Side-chain replacements in a nanobody designed against RecX

The target was the regulatory protein RecX from an Actinomycetes bacterium, possibly a single domain of it: MAIRPSARAPSEDGELSEAMHRAGKLLERRARSEFELRERLIGAGLDRSIVDQVVERLIEIRLIDDHAFALQWVTERSVRKGLAPAALIAELEAKGVSRDAAEGALEEAAVDEEAQAQEVAVRLSRKVAGRPAAIQAARLRDMLARRGFSPEAAMAGVRAVLPPDGWD

The starting nanobody, numbered sequentially along its chain, was: QVQLVESGGGLVQAGDSLRLSCAASGRTFSNLYLGWFRQAPGKERERVASIGRSPSAKDYADSVKGRFTISRDNAKRTLYLQMNTLKPEDTAVYYCAAWDPSGETYWGQGTQVTVSS

Every structure and effect described here was computed, and none was confirmed by experiment.

The first mutant, S56Y, replaced a serine in the nanobody's CDR2 loop that hydrogen-bonded to target Glu119. The result was a far looser predicted binder than the starting design, which was kept. The mutant could not be placed reliably on RecX, possibly because a rigid aromatic ring did not fit there.

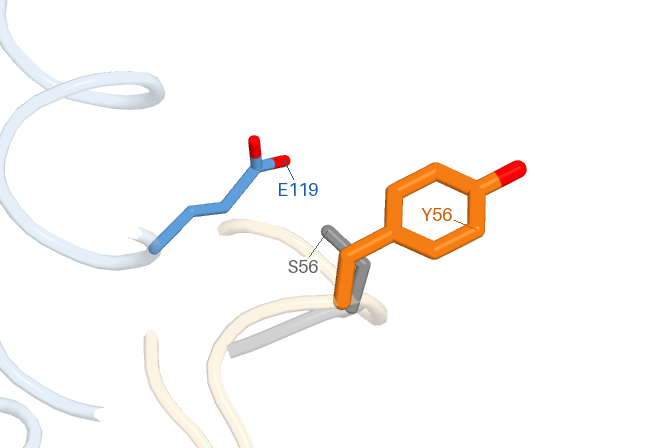
S56Y is overlaid on the earlier pose beside target Glu119, with the old side chain gray, the new one orange and the target blue. Here and below, any dashes link polar atoms that lie close in one sampled model; a bond that most other predictions lack is treated as absent in the text.

R53S removed a CDR2 arginine that formed a salt bridge with target Glu114 and hydrogen-bonded through its backbone to target Gln118. Its predicted effect was to weaken binding greatly. No dependable complex emerged, so serine may have offered too little in place of arginine in this sequence.

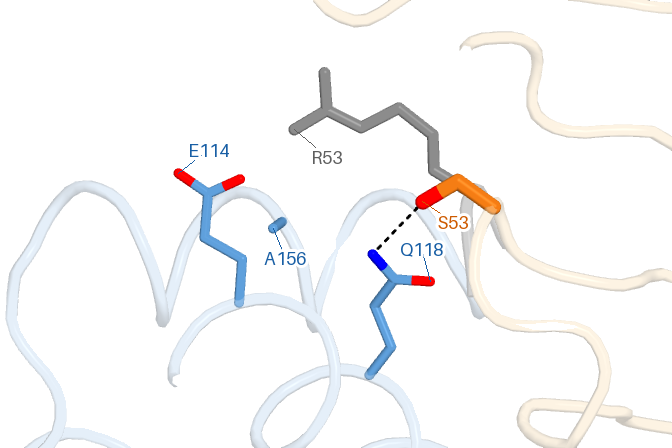
R53S is shown with target Glu114, Gln118 and Ala156.

S50H+S54V+S56T replaced three CDR2 serines. Ser50 had hydrogen-bonded to the backbone of target Ala160, Ser54 had contacted target Ala115 and Gln118, and Ser56 had bonded to target Glu119. The combination was predicted to be highly detrimental to binding. Its placement was uncertain, and no single replacement could be blamed.

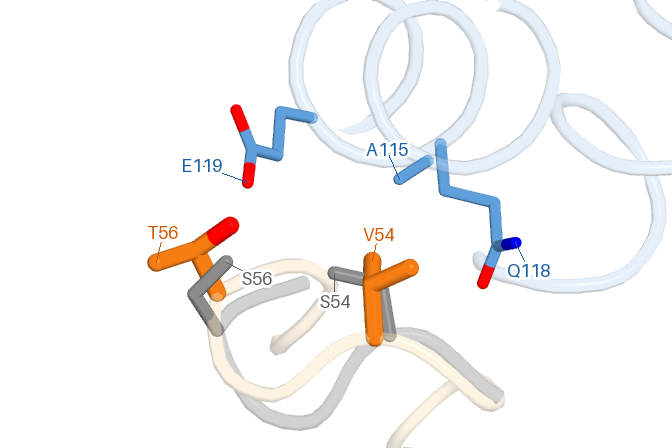
S54V+S56T is overlaid on the earlier pose with target Ala115, Gln118 and Glu119.

R53G+S102D+T105V changed the salt-bridging arginine and two CDR3 residues, Ser102, which grazed target Arg159 and Asp168, and Thr105, which grazed target Pro164 and Asp165. This gave a much looser modelled binder than the starting design. With no reliable structure to inspect, the cause remained open.

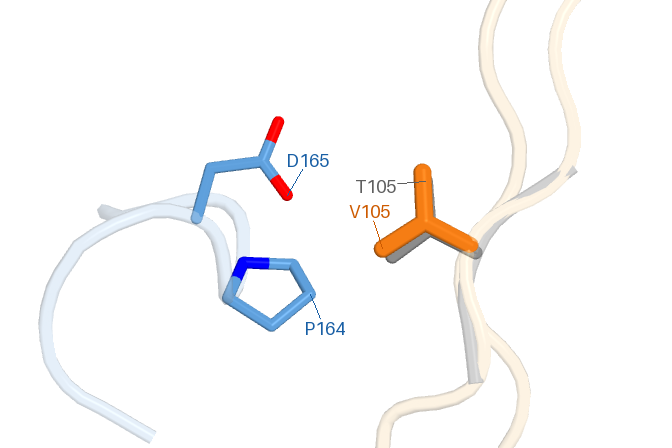
T105V is overlaid on the earlier pose with target Pro164 and Asp165.

D59I replaced a CDR2 aspartate that lay against target Val122 and hydrogen-bonded to target Ser125. What it did to predicted binding was strengthen it, and the mutant became the best design so far. Ile59 rested against target Val122 and Val161, a hydrophobic patch that probably suited it better than a carboxylate. Nanobody Tyr33 and Arg47 gained hydrogen bonds to the backbones of target Ala156 and Val161, respectively. Nanobody Ser54 settled against target Gln118, while Ser50 lost its bond to target Ala160.

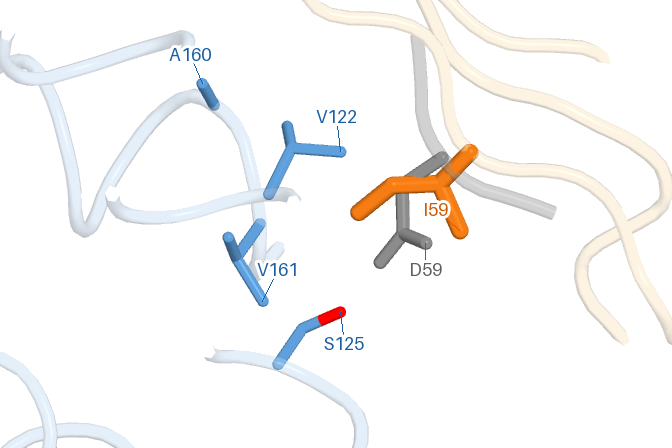
D59I is shown with target Val122, Ser125, Ala160 and Val161.

With D59I carried forward, A57V enlarged a CDR2 alanine that sat against target Gln118. It was predicted to be very harmful to binding. Val57 reached target Glu119 as well, but nanobody Ser54 lost its packing against target Gln118 and a hydrogen bond to target Glu119. The branched side chain may have crowded the loop away from the target helix.

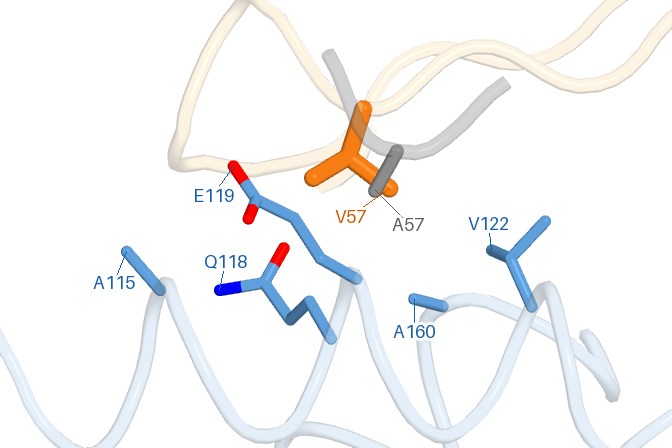
A57V is shown with target Gln118, Glu119 and Val122.

Y33W+A57N+G103L altered all three binding loops. Tyr33 had bonded to the backbone of target Ala156 and lain against target Arg159 and Ala160, Ala57 had met target Gln118, and Gly103 had brushed target Arg159 and Pro164. The mutant was a far weaker predicted binder than the best design so far. It found no convincing orientation, perhaps because one or more of the larger side chains lacked room.

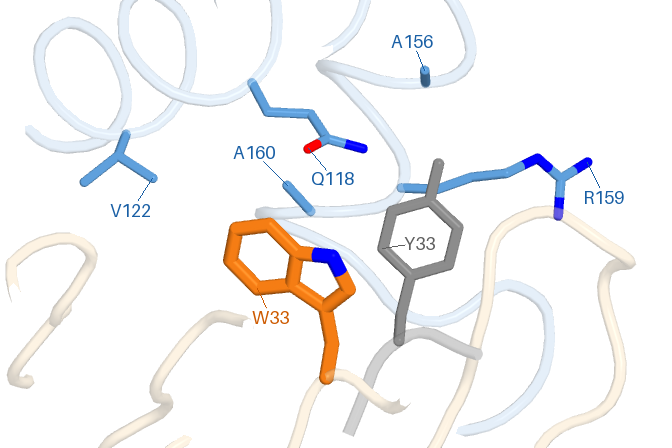
Y33W is shown with target Ala156, Arg159 and Ala160.

S54P+S102G+G103F replaced Ser54, which engaged target Ala115, Gln118 and Glu119, and two CDR3 residues that skimmed target Arg159. Their computed effect was to weaken binding sharply. Pro54 still lay against target Ala115 and Gln118 but made no hydrogen bonds, Gly102 had no consistent contact, and Phe103 only grazed target Pro164. Proline has neither a hydroxyl nor a backbone NH, which may have contributed, although it was not tested alone.

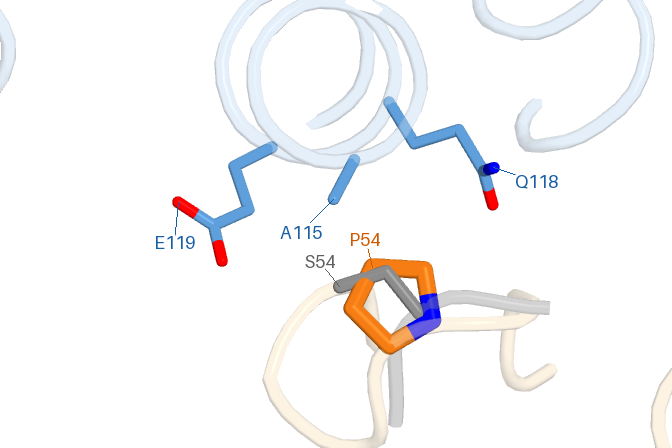
S54P is shown with target Ala115, Gln118 and Glu119.

R53T+S54N+P101S changed the arginine paired with target Glu114, the serine contacting target Ala115, Gln118 and Glu119, and a CDR3 proline whose backbone bonded to target Arg159. The set was predicted to benefit binding and joined D59I in the best design so far. Thr53 lost the salt bridge but added a side-chain hydrogen bond to target Gln118. Asn54 kept the serine's contacts and also bonded to the backbone of target Ala115, while Ser101 preserved the proline's bond. Nanobody Ser56 lost its bond to target Glu119, and nanobody Lys65 no longer lay near the like-charged target Arg126. Closer hydrogen bonding to the helix plausibly outweighed the losses, but no replacement could be credited alone.

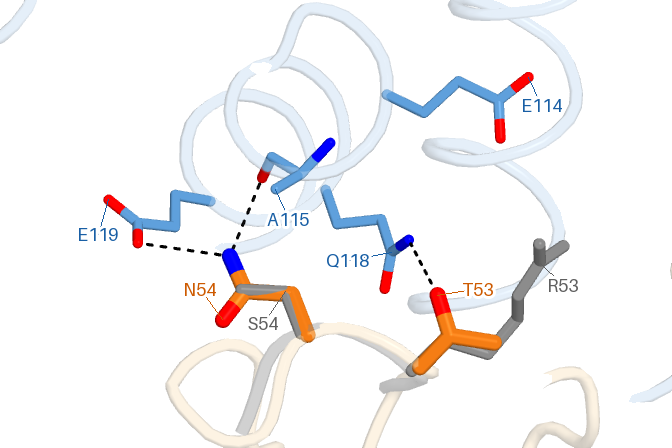
R53T+S54N is shown with target Glu114, Ala115, Gln118 and Glu119.

S101R replaced the new serine, whose backbone bonded to target Arg159. The resulting binder was predicted to be about as tight as the best design so far and was not adopted. Arg101 kept that bond and formed a salt bridge with target Glu114, whose benefit may have been offset by the cost of ordering a long side chain.

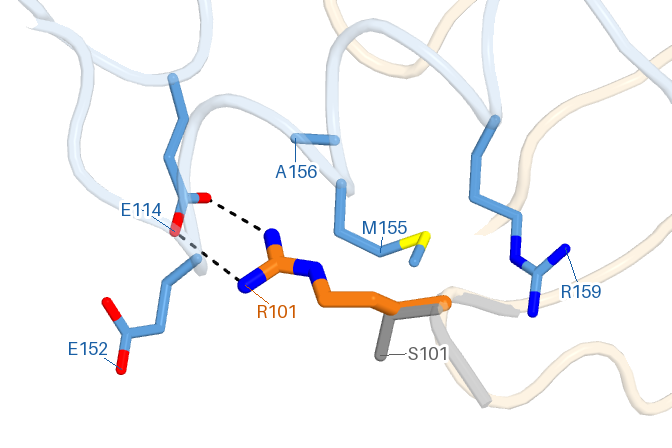
S101R is shown with target Glu114, Glu152 and Arg159.

I59V shortened the isoleucine resting on target Val122 and Val161. It left predicted binding about where it was, and isoleucine was retained. Val59 only brushed the patch, and nanobody Tyr33 lost its bond to target Ala156. Nonpolar character therefore seemed to matter more than exact size at position 59.

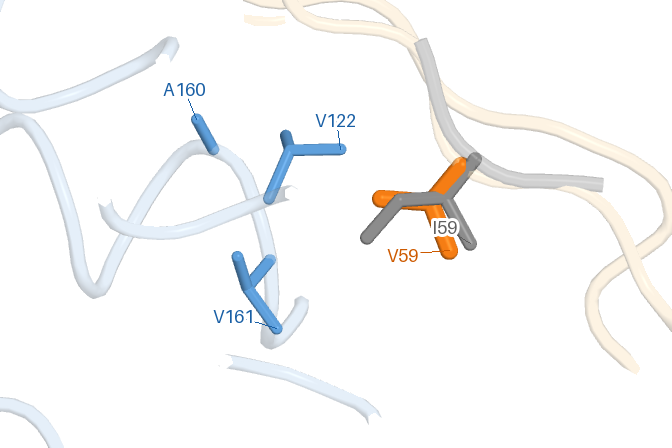
I59V is shown with target Val122, Ala160 and Val161.

S102Q changed a serine whose backbone by now bonded to target Arg159. It was predicted to be roughly neutral for binding and was set aside. Gln102 made only glancing contact with target Arg159 and Asp168, suggesting that the lost bond had contributed little.

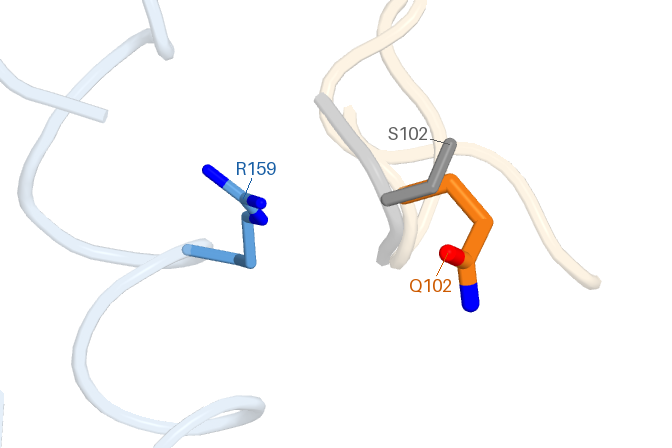
S102Q is shown with target Arg159.

D100T replaced a CDR3 aspartate that scarcely reached target Arg159. The modelled binder was about as tight as the best design so far, which stood. The backbone of Thr100 bonded to target Arg159 while that of nanobody Ser102 let go, apparently an even exchange.

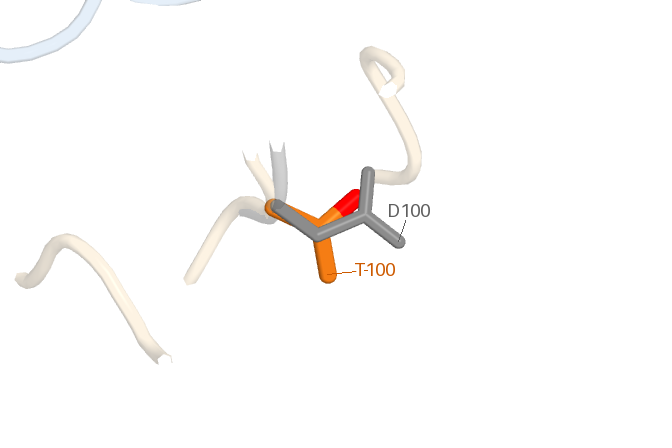
D100T is shown with no target residue close enough to draw.

T53I+A57V+D100S changed the threonine bonded to target Gln118, the alanine lying against that glutamine, and the aspartate near target Arg159. The effect was to weaken predicted binding severely, and no credible complex formed. A57V had been damaging alone and may have sufficed, although isoleucine also lacked the threonine's hydroxyl.

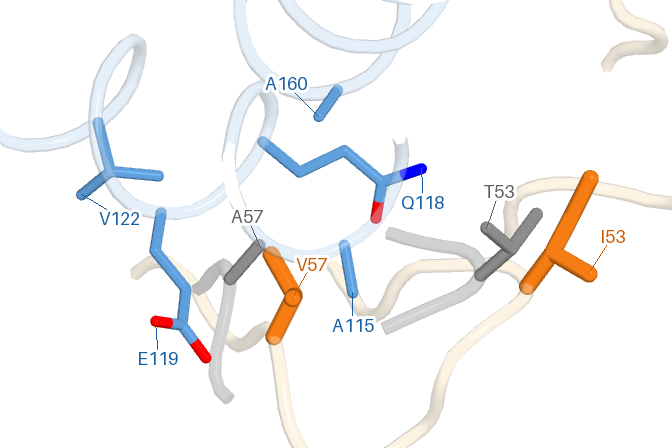
T53I+A57V is shown with target Ala115, Gln118 and Glu119.

G52E+N54K+S102Q replaced Gly52, which skimmed target Gln118 and Ala160, Asn54, which bonded to target Ala115, Gln118 and Glu119, and Ser102, which bonded to target Arg159. It was predicted to be strongly detrimental to binding, and the nanobody's position was unresolved. Since S102Q alone had been neutral, one or both of the long, charged CDR2 side chains were probably responsible.

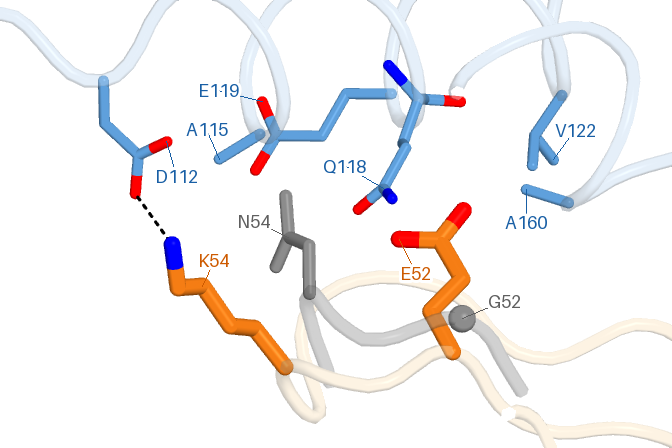
G52E+N54K is shown with target Ala115, Gln118, Glu119 and Ala160.

S56N+S102R+G103M changed the serine lying on target Glu119, the serine bonded to target Arg159, and a glycine lightly touching target Arg159, Pro164 and Asp168. The mutant roughly matched the best design so far in predicted binding and was not kept. Asn56 stayed against target Glu119, Arg102 made no lasting contact, and Met103 lay on target Arg159 and Pro164. Nanobody Phe37 and Asn54 gained packing against target Trp167 and Glu119, respectively, but renewed proximity of nanobody Lys65 to target Arg126 may have helped cancel these gains.

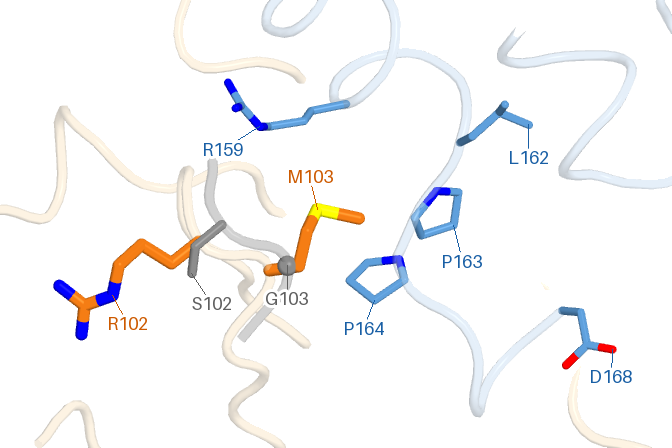
S102R+G103M is shown with target Arg159, Pro164 and Asp168.

S56K replaced the serine resting against target Glu119. It left computed binding essentially unchanged and was not carried forward. Lys56 touched the same glutamate without forming a salt bridge, and its flexibility may explain why it was tolerated where tyrosine had not been.

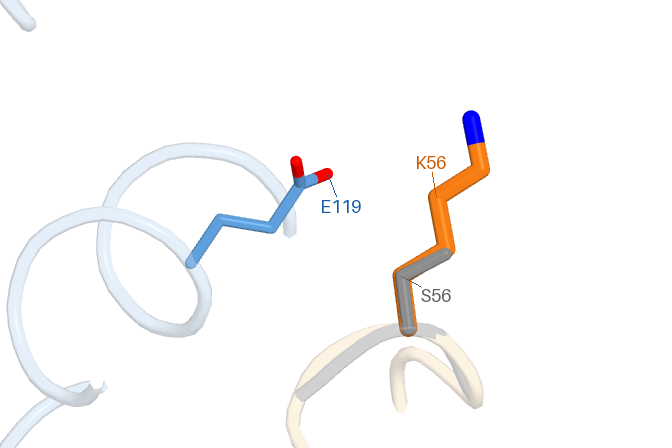
S56K is shown with target Glu119.

W99M+S102E+T105Y replaced Trp99, which bonded to the backbone of target Arg159 and lay against target Pro163 and Pro164, along with Ser102, bonded to target Arg159, and Thr105, which grazed target Pro164. It was predicted to be very damaging to binding and yielded no trustworthy arrangement. Losing the indole ring, which both covers prolines and donates a hydrogen bond, was a likely but unisolated cause.

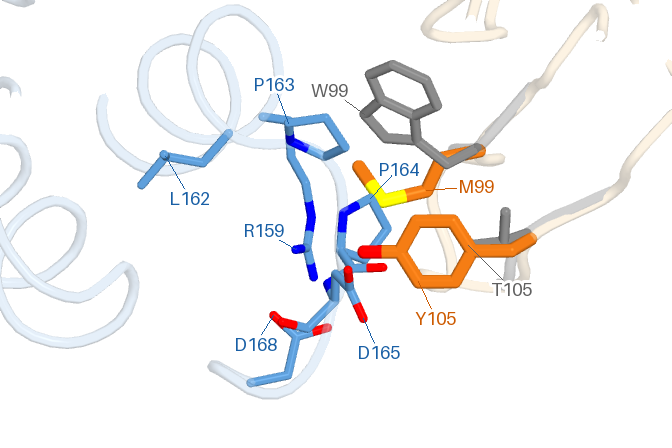
W99M+T105Y is overlaid on the earlier pose with target Arg159, Pro163 and Pro164.

The best design overall carried R53T+S54N+D59I+P101S. It was predicted to bind far better than the starting nanobody, with moderate confidence in the modelled interface. Its sequence was: QVQLVESGGGLVQAGDSLRLSCAASGRTFSNLYLGWFRQAPGKERERVASIGTNPSAKIYADSVKGRFTISRDNAKRTLYLQMNTLKPEDTAVYYCAAWDSSGETYWGQGTQVTVSS

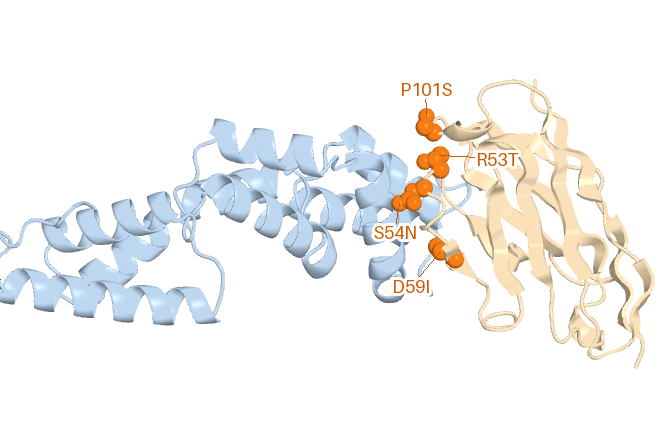
The final complex is shown with the target pale blue, the nanobody pale orange and the side chains that differ from the start as orange spheres.

Taken together, the predictions favored a binder that matched three parts of RecX. Against the target helix bearing Ala115, Gln118 and Glu119, they favored compact hydrogen-bonding residues, Thr53 and Asn54, beside a small Ala57. Over target Val122 and Val161, they favored isoleucine or valine at position 59. Along target Ala156 to Pro164, the best design kept aromatic Tyr33, Phe37 and Trp99 and the long Arg47 for packing, with all but Phe37 also bonding to the target backbone, although none of these was varied alone. Nanobody positions 100 to 102 tolerated other polar residues without gain, as did position 56. The predictions argued against tyrosine at 56, valine at 57, aspartate at 59 and a lone change to serine at 53. Less certainly, because they came in combinations, they disfavored proline, valine or lysine at 54, glutamate at 52 and replacement of Tyr33 or Trp99.